Researcher: The target is 4-hydroxybenzoyl-CoA thioesterase from Myxococcota, possibly one domain of it.

Target sequence: MVSLDRPIKFEDVDAANIVFFARFLNYAHEAMERFFAPLDGGYAGLILERRIGLPAVRVEADYAAPVRYGQALRIETSVVRIGRRSATLRYRMHRAHDGVLSAELRHTVVTTDLVQLVSVPMPEDVRALLGAHLELEQAPSSAGQPA

Starting minibinder: HTIRVEARVSDVERTARVVERVARERGYRMRRPREIVFVVRDRSGRQLALVAVQPPEDGSPRLLLVAVGRAPEGSELAREIRALMERIAEVASQ

Structure prediction before any mutation:
């Protein structure tokens, strides 16, 4: 798993001092950028130099406990499934102060040529990095890919 | 152009030592951003290889090493990257 500690910002919370639910998608994206940091040029290099994007085609979120300004999340990223052109990442977000699960997100992305805006086979370095963090219960084979 | 090499390995920590040793023998440096992920860079900071150790999918006693590098096809850089990665795979699988 790949971890990220993310302090809650004043802008993240609503009038009740609870993180607005949509902010968890931003936290997931921050964790994804960290997940791809070992690539040559990191996540930015994949997008800006290689012109390969990871647009989301599905996000599922389960919210279990509130988190507030002054607190932080520990975000642990793992890989649920790897297809020919897609992958699903899991983000488990625990409150740093007491270890309680705040949210779990599953995020399905498709490797996409940003010039032509069509899906492409997953680059081998992206696949190798995803494979290193693949969870055993959902280990992919080529047979399990979305069409 | 992407270059990919695979090997079966028995131990993550031994694999880390092999990657570091082979890198140093060629005048390169190894970084270990994660327990199971290694990066080999030359002295200028150019990334030559990303090496990942994947868990066994079927309960196999051997882990899968996957090494990947990128360089222009037919270039001297591509030949060096392949040689580096093949040497890592050879030593790590012993």
């Amino acid at each position: 798993m790949v971890s990220l500690d993310r302090p809650i910002k004043f802008e993240d919370v609503d009038a009740a001092n609870i993180v607005f639910f949509a902010r968890f998608l931003n936290y997931a994206h921050e964790a994804m950028e960290r997940f791809f940091a070992p690539l040559d040029g990191g996540y930015a290099g994949l997008i800006l130099e290689r012109r390969i994007g990871l647009p989301a085609v599905r996000v599922e979120a389960d919210y279990a406990a509130p988190v507030r300004y002054g607190q932080a999340l520990r975000i642990e990223t793992s890989v649920v499934r790897i297809g020919r052109r897609s992958a699903t990442l899991r983000y488990r977000m625990h409150r740093a102060h007491d270890g309680v699960l705040s949210a779990e997100l599953r995020h399905t992305v498709v490797t996409t040529d940003l010039v032509q805006l069509v899906s492409v086979p997953m680059p081998e370095d992206v696949r190798a990095l995803l494979g290193a963090h693949l969870e055993l219960e959902q280990a992919p084979s080529s047979a399990g890919q979305p069409a | 152009h992407t270059i990919r090499v695979e090997a079966r390995v028995s131990d993550v920590e031994r694999t880390a030592r092999v990657v570091e040793r082979v890198a140093r023998e060629r005048g390169y440096r190894m970084r270990r951003p994660r327990e199971i992920v290694f990066v080999v860079r030359d002295r200028s900071g150019r990334q030559l290889a990303l090496v990942a150790v994947q868990p066994p999918e079927d309960g196999s006693p051997r882990l899968l090493l996957v090494a990947v590098g990128r360089a222009p096809e037919g270039s001297e850089l591509a030949r060096e990257i392949r040689a580096l990665m093949e040497r890592i795979a050879e030593v790590a699988s012993q």

How does this design sit?

Modeller: All structures and binding effects here come from computation rather than experiment. The binder's strands lie against the target's helical stretch from Glu124 to His133, where binder Arg4 forms a salt bridge with Glu124. Binder Pro33, Arg34, Gln47 and Leu50 gather around Pro38, in a target loop. Each step is compared with the reference, the best design so far.

Researcher: What do the strand mutations R4V and A52G do?

Modeller: They are predicted to weaken binding greatly, leaving no reliable pose. Valine cannot keep the salt bridge to target Glu124, and glycine removes a methyl group that grazes target Ala128 and Ala132. Glycine may also loosen the strand, but neither mutation is tested alone.

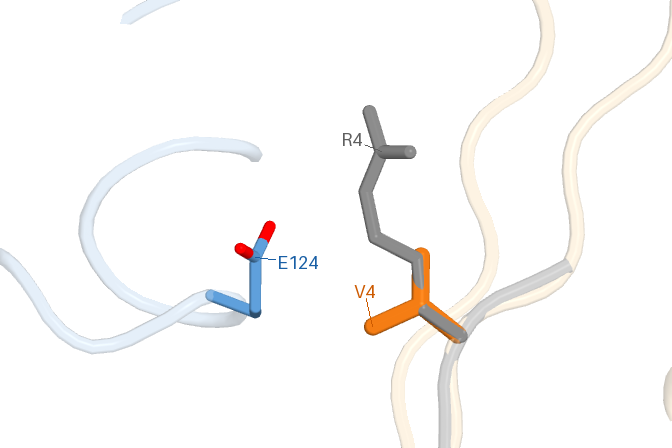
R4V is overlaid on the earlier pose near target Glu124, with the old side chain gray, the new one orange and target residues blue. The close-ups each come from a single predicted structure, whose polar contacts are dashed; a bond that most other predictions lack is treated as absent in the text.

Researcher: And P55R with E57R, both in a loop?

Modeller: This pair is computed to be favorable and enters the reference. Binder Arg55 rests against target Leu136 as the proline does, while Arg57 reaches target Leu134, where glutamate has no lasting contact. Arginine's long hydrocarbon stem plausibly suits these leucines.

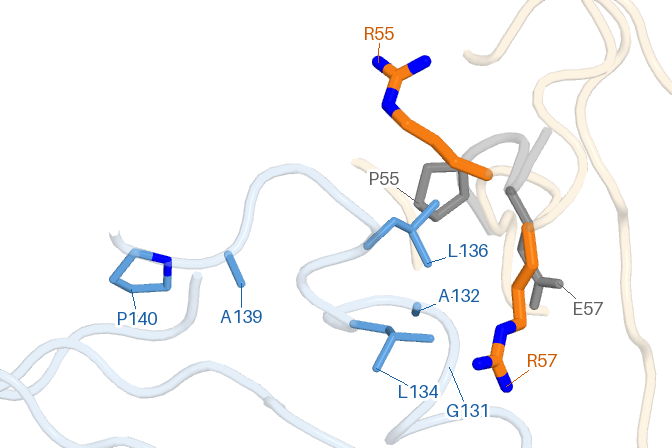
P55R and E57R appear with target Leu134 and Leu136.

Researcher: What about the loop mutations R34E and Q47E?

Modeller: They are computed to be strongly unfavorable, and no dependable pose emerges. In the reference, binder Arg34 lies against target Val2, Phe35 and Pro38, and hydrogen-bonds to the target's His133 and its backbone at Arg34 and Phe35. Binder Gln47 hydrogen-bonds to the target's Pro38 backbone and touches its Asp40. Glutamates cannot donate hydrogen bonds, and one might repel that aspartate.

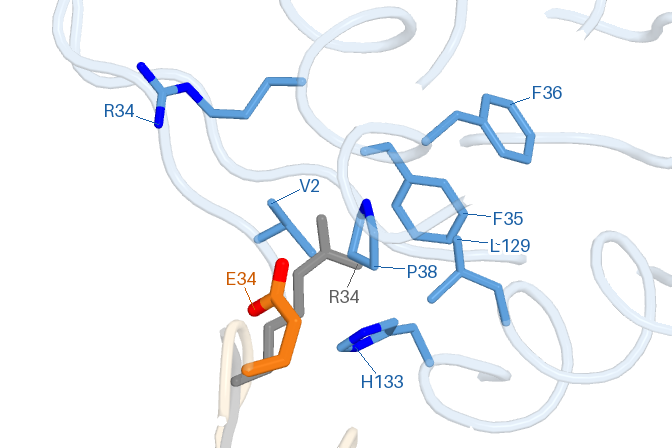
R34E is laid onto the earlier pose beside target Val2, Phe35, Pro38 and His133.

Researcher: Suppose those positions take R34G and Q47R.

Modeller: That is predicted to weaken binding sharply, and the binder cannot be placed with confidence. Arginine might complement target Asp40, but glycine removes the whole side chain reaching target Val2, Phe35 and His133, which may outweigh any gain.

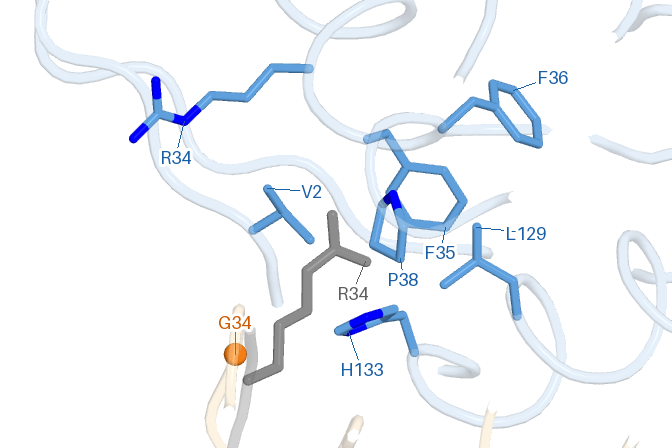
R34G is shown with target Val2, Phe35, Pro38 and His133.

Researcher: How do I36R in a loop and A52L in a strand fare?

Modeller: Predicted binding is about unchanged, so neither is kept. Binder Leu52 extends alanine's contact with target Ala128 to Leu129 and Ala132. However, binder Arg36 only brushes target Ala132, whereas isoleucine lies against both it and His133. Binder Thr2, Val37 and Leu50 also lose contacts, so gains and losses may cancel.

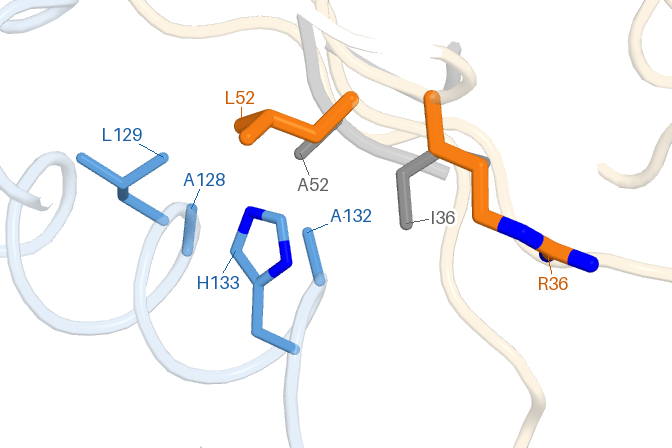
A52L and I36R are drawn with target Ala128, Leu129, Ala132 and His133.

Researcher: What follows from I36V with the strand mutation V68E?

Modeller: The step is computed to be very unfavorable, without a trustworthy pose. Binder Val68 sits against target Glu124 and Asp125, so a glutamate there probably meets repulsion. Shortening binder Ile36 could also cost packing against target Ala132 and His133.

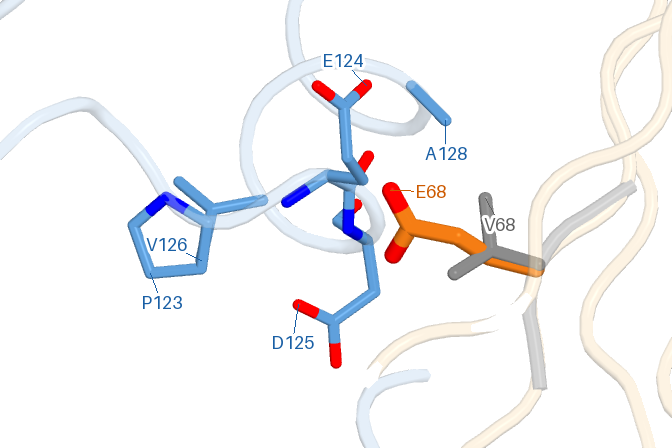
V68E is superimposed on the earlier pose near target Glu124 and Asp125.

Researcher: And R34G with Q54G, in a strand?

Modeller: Together they are predicted to weaken binding severely, with no settled placement. Beyond the contacts of binder Arg34, they remove Gln54, which in this reference touches target Gly131 and hydrogen-bonds to the target's Ala128 backbone. Either loss could matter.

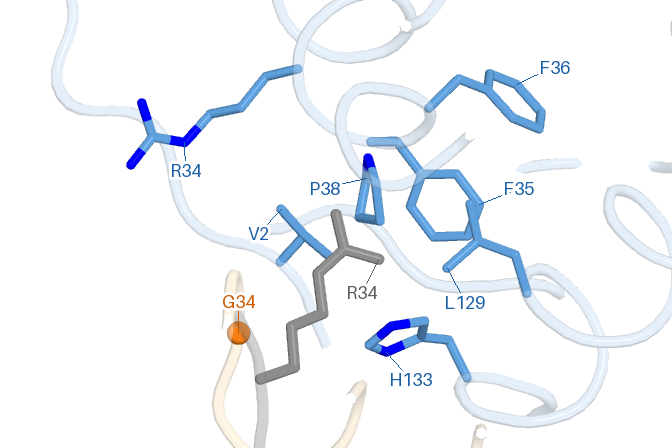
R34G appears among target Val2, Phe35, Leu129 and His133.

Researcher: What happens with Q54E and V66W, both in strands?

Modeller: They are computed to be highly unfavorable, and the pose becomes uncertain. Glutamate cannot donate glutamine's hydrogen bond to the target backbone. Binder Val66 lies against target Ala128, where tryptophan may be too bulky to let strand and helix meet.

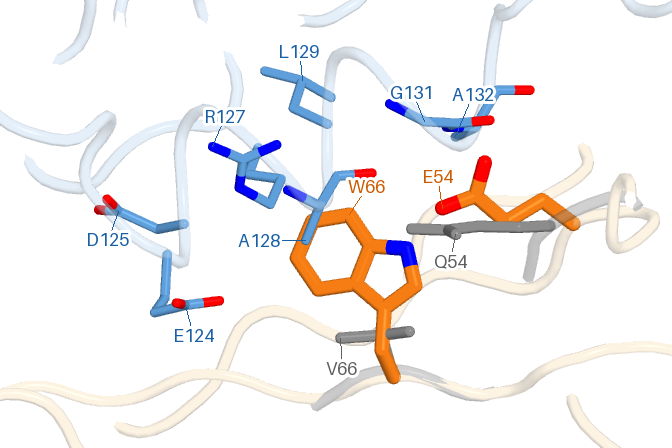
Q54E and V66W are overlaid on the earlier pose by target Ala128 and Gly131.

Researcher: How about R34F with I36R?

Modeller: These are predicted to strengthen binding, and both join the reference. Binder Phe34 gives up arginine's hydrogen bonds but nestles against target Val2, Phe35, Pro38, Leu129 and His133. Binder Arg36 only skims target Ala132, while binder Val39 gains contact with target Pro38. An aromatic ring likely suits this largely nonpolar patch, although this step does not separate the mutations.

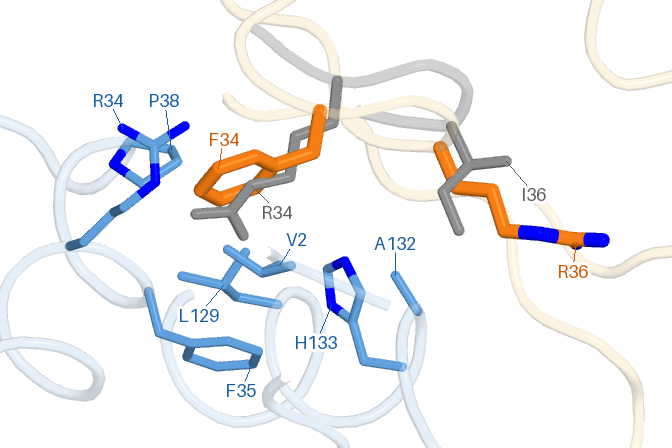
R34F and I36R are shown with target Val2, Phe35, Pro38, Leu129, Ala132 and His133.

Researcher: From there, what do F34N and R36I do?

Modeller: They are computed to be unfavorable. Binder Ile36 recovers its packing against target Ala132 and His133, but Asn34 merely grazes target Val2 and His133. The restored isoleucine apparently cannot compensate for trading the ring for a small polar group.

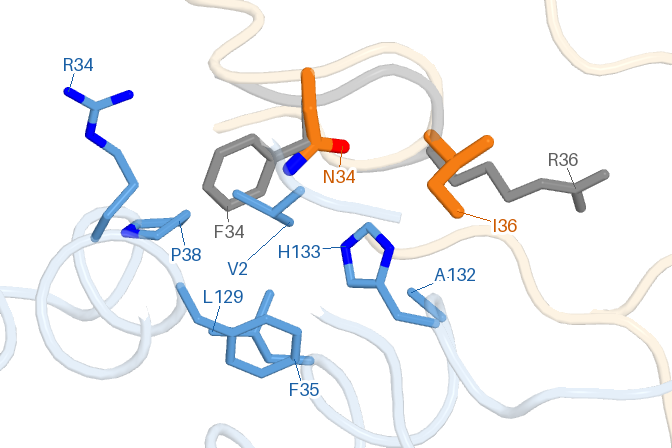
F34N and R36I appear beside target Val2, Ala132 and His133.

Researcher: And R4E with F34G?

Modeller: This step is predicted to weaken binding greatly. Binder Glu4 puts a negative charge beside target Glu124 in place of the salt bridge. Binder Gly34 holds no stable contact, and Val39 loses target Pro38. Repulsion and lost packing may both contribute.

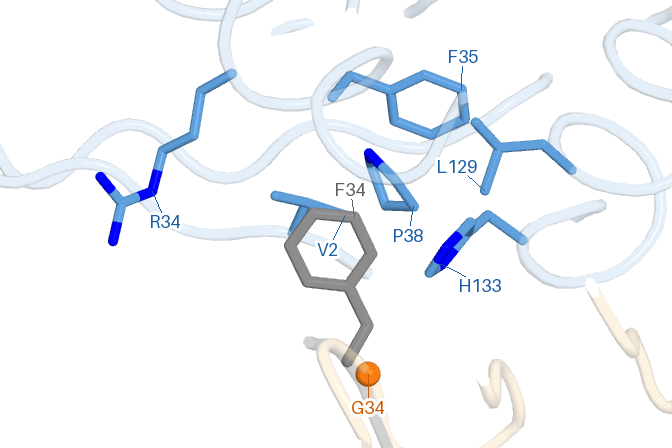
F34G is drawn with target Val2, Phe35, Pro38 and Leu129.

Researcher: What of the strand mutations T2K and Q54I?

Modeller: The computed effect is unfavorable. Binder residue 2 still touches target Glu124, and binder residue 54 still touches target Gly131, so the contacts do not explain it.

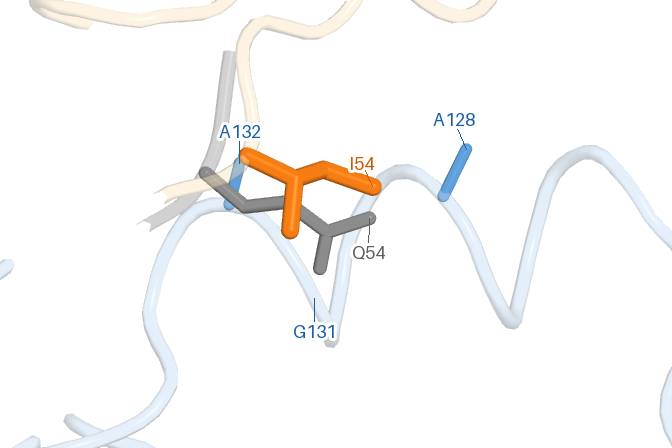
Q54I is shown near target Ala128, Gly131 and Ala132.

Researcher: How does V37H, in a strand, fare with R57W?

Modeller: The pair is predicted to weaken binding drastically, and no credible pose remains. Binder Val37 sits against target Pro38 and Leu129, a nonpolar spot that may reject a larger, polar histidine. Tryptophan also replaces the arginine touching target Leu134, so the cause is unresolved.

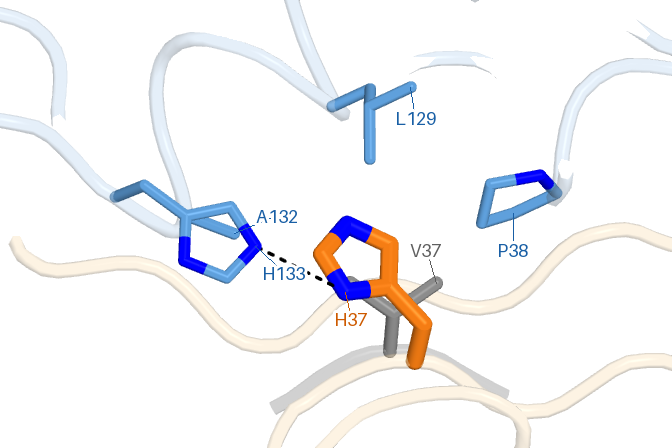
V37H appears with target Pro38, Leu129, Ala132 and His133.

Researcher: What about F34Y with the strand mutation L50A?

Modeller: It is computed to be strongly unfavorable. Binder Tyr34 keeps most of the ring's contacts and hydrogen-bonds to the backbone of target Arg34, but loses target Phe35. Binder Ala50 no longer reaches target Pro38 and Leu39, and binder Thr2 and Val39 lose contacts too. The missing leucine may matter as much as the added hydroxyl.

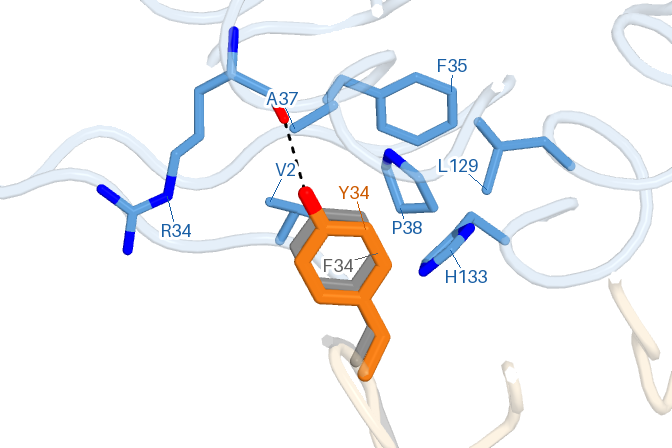
F34Y is drawn among target Val2, Arg34, Phe35 and His133.

Researcher: And R4L with the loop mutation P33A?

Modeller: They are computed to be roughly neutral, and the reference stays. Binder Ala33 still touches target Pro38, while binder Leu4 hardly reaches target Glu124. The salt bridge therefore looks dispensable here, which casts some suspicion on A52G in the first step.

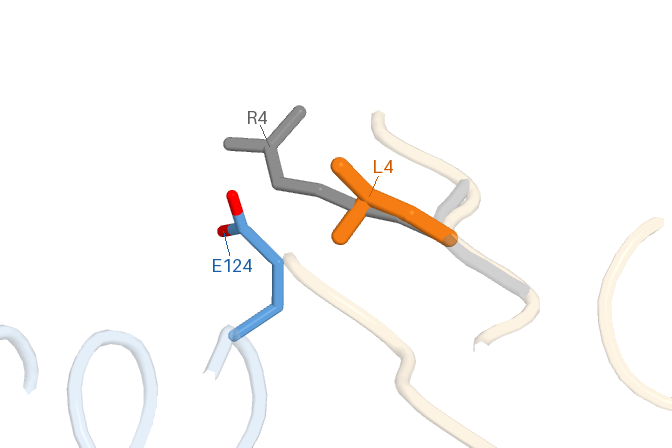
R4L is shown beside target Glu124.

Researcher: What comes of F34H and R36F?

Modeller: They are predicted to weaken binding. Binder His34 hydrogen-bonds to the backbone of target Phe35 but stops packing against that residue and Leu129. Binder Phe36, like arginine, only brushes target Ala132. A smaller, more polar ring at 34 seems a poorer match.

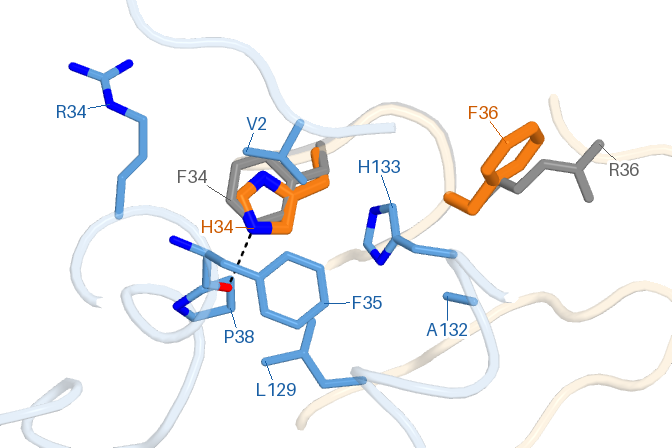
F34H and R36F appear with target Phe35, Leu129 and Ala132.

Researcher: How do Q47I and V66Y compare with the reference?

Modeller: They are computed to be unfavorable. Binder Ile47 still touches target Asp40 but loses the hydrogen bond to the target's Pro38 backbone. Binder Tyr66 scarcely meets target Ala128, unlike valine. Binder Val37, Val39 and Leu50 also lose contacts with the target loop, suggesting a looser fit.

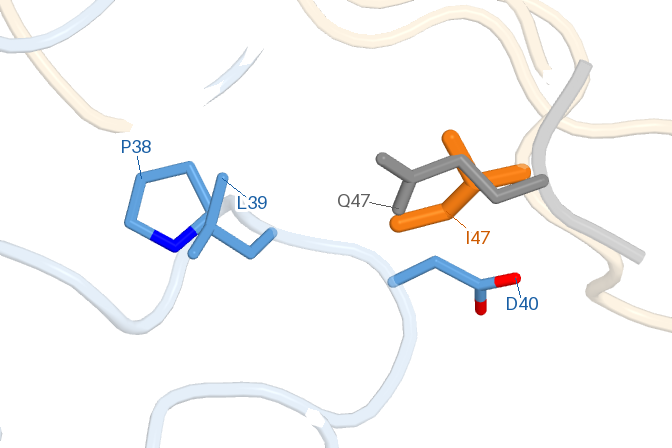
Q47I is drawn with target Pro38, Leu39 and Asp40.

Researcher: What about P33I with the strand mutation R70Q?

Modeller: That is predicted to weaken binding greatly. Glutamine removes the like-charge pairing of binder Arg70 with target Arg50, but the binder shifts. Its Ile33 meets target Tyr63 instead of Pro38, and its Gln70 meets target Val59. The contacts do not reveal which mutation drives the move.

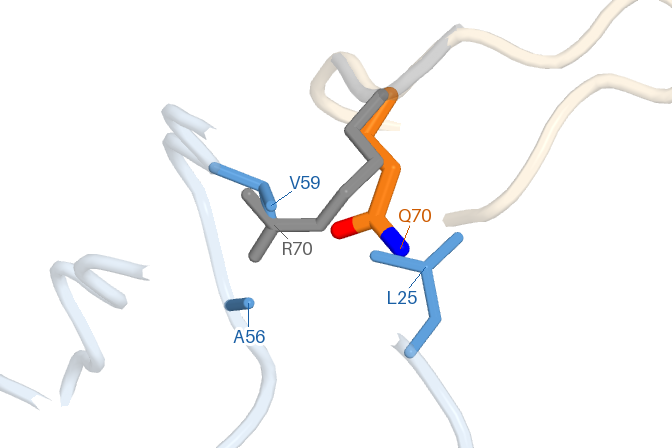
R70Q is shown near target Leu25, Ala56 and Val59, with the old binder laid onto the new pose.

Researcher: Which design is best overall?

Modeller: The one carrying R34F, I36R, P55R and E57R. Together these are predicted to strengthen binding greatly over the start, with a confidently modelled interface.

Final sequence: HTIRVEARVSDVERTARVVERVARERGYRMRRPFERVFVVRDRSGRQLALVAVQRPRDGSPRLLLVAVGRAPEGSELAREIRALMERIAEVASQ

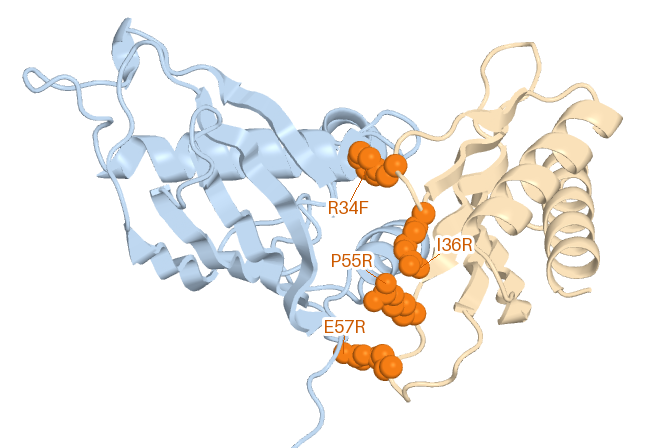
The whole final complex shows the target in pale blue, the binder in pale orange and the mutated side chains as orange spheres.

Researcher: What does this target want from a binder?

Modeller: Since the mutations come in pairs, individual roles are inferred. The predictions favor phenylalanine at binder position 34, against target Val2, Phe35, Pro38, Leu129 and His133. Around target Pro38, they favor the binder's nonpolar Val37 and Leu50, with a hydrogen-bond donor such as Gln47. Against the target helix they favor compact valines at binder positions 66 and 68 and glutamine at 54, while arginines at 55 and 57 suit target Leu136 and Leu134. Binder positions 4 and 36 appear more tolerant.

They disfavor small or acidic residues at binder position 34, negative charge facing target Glu124 and Asp125, bulky aromatics facing target Ala128, and glycine in the binder's contacting strands.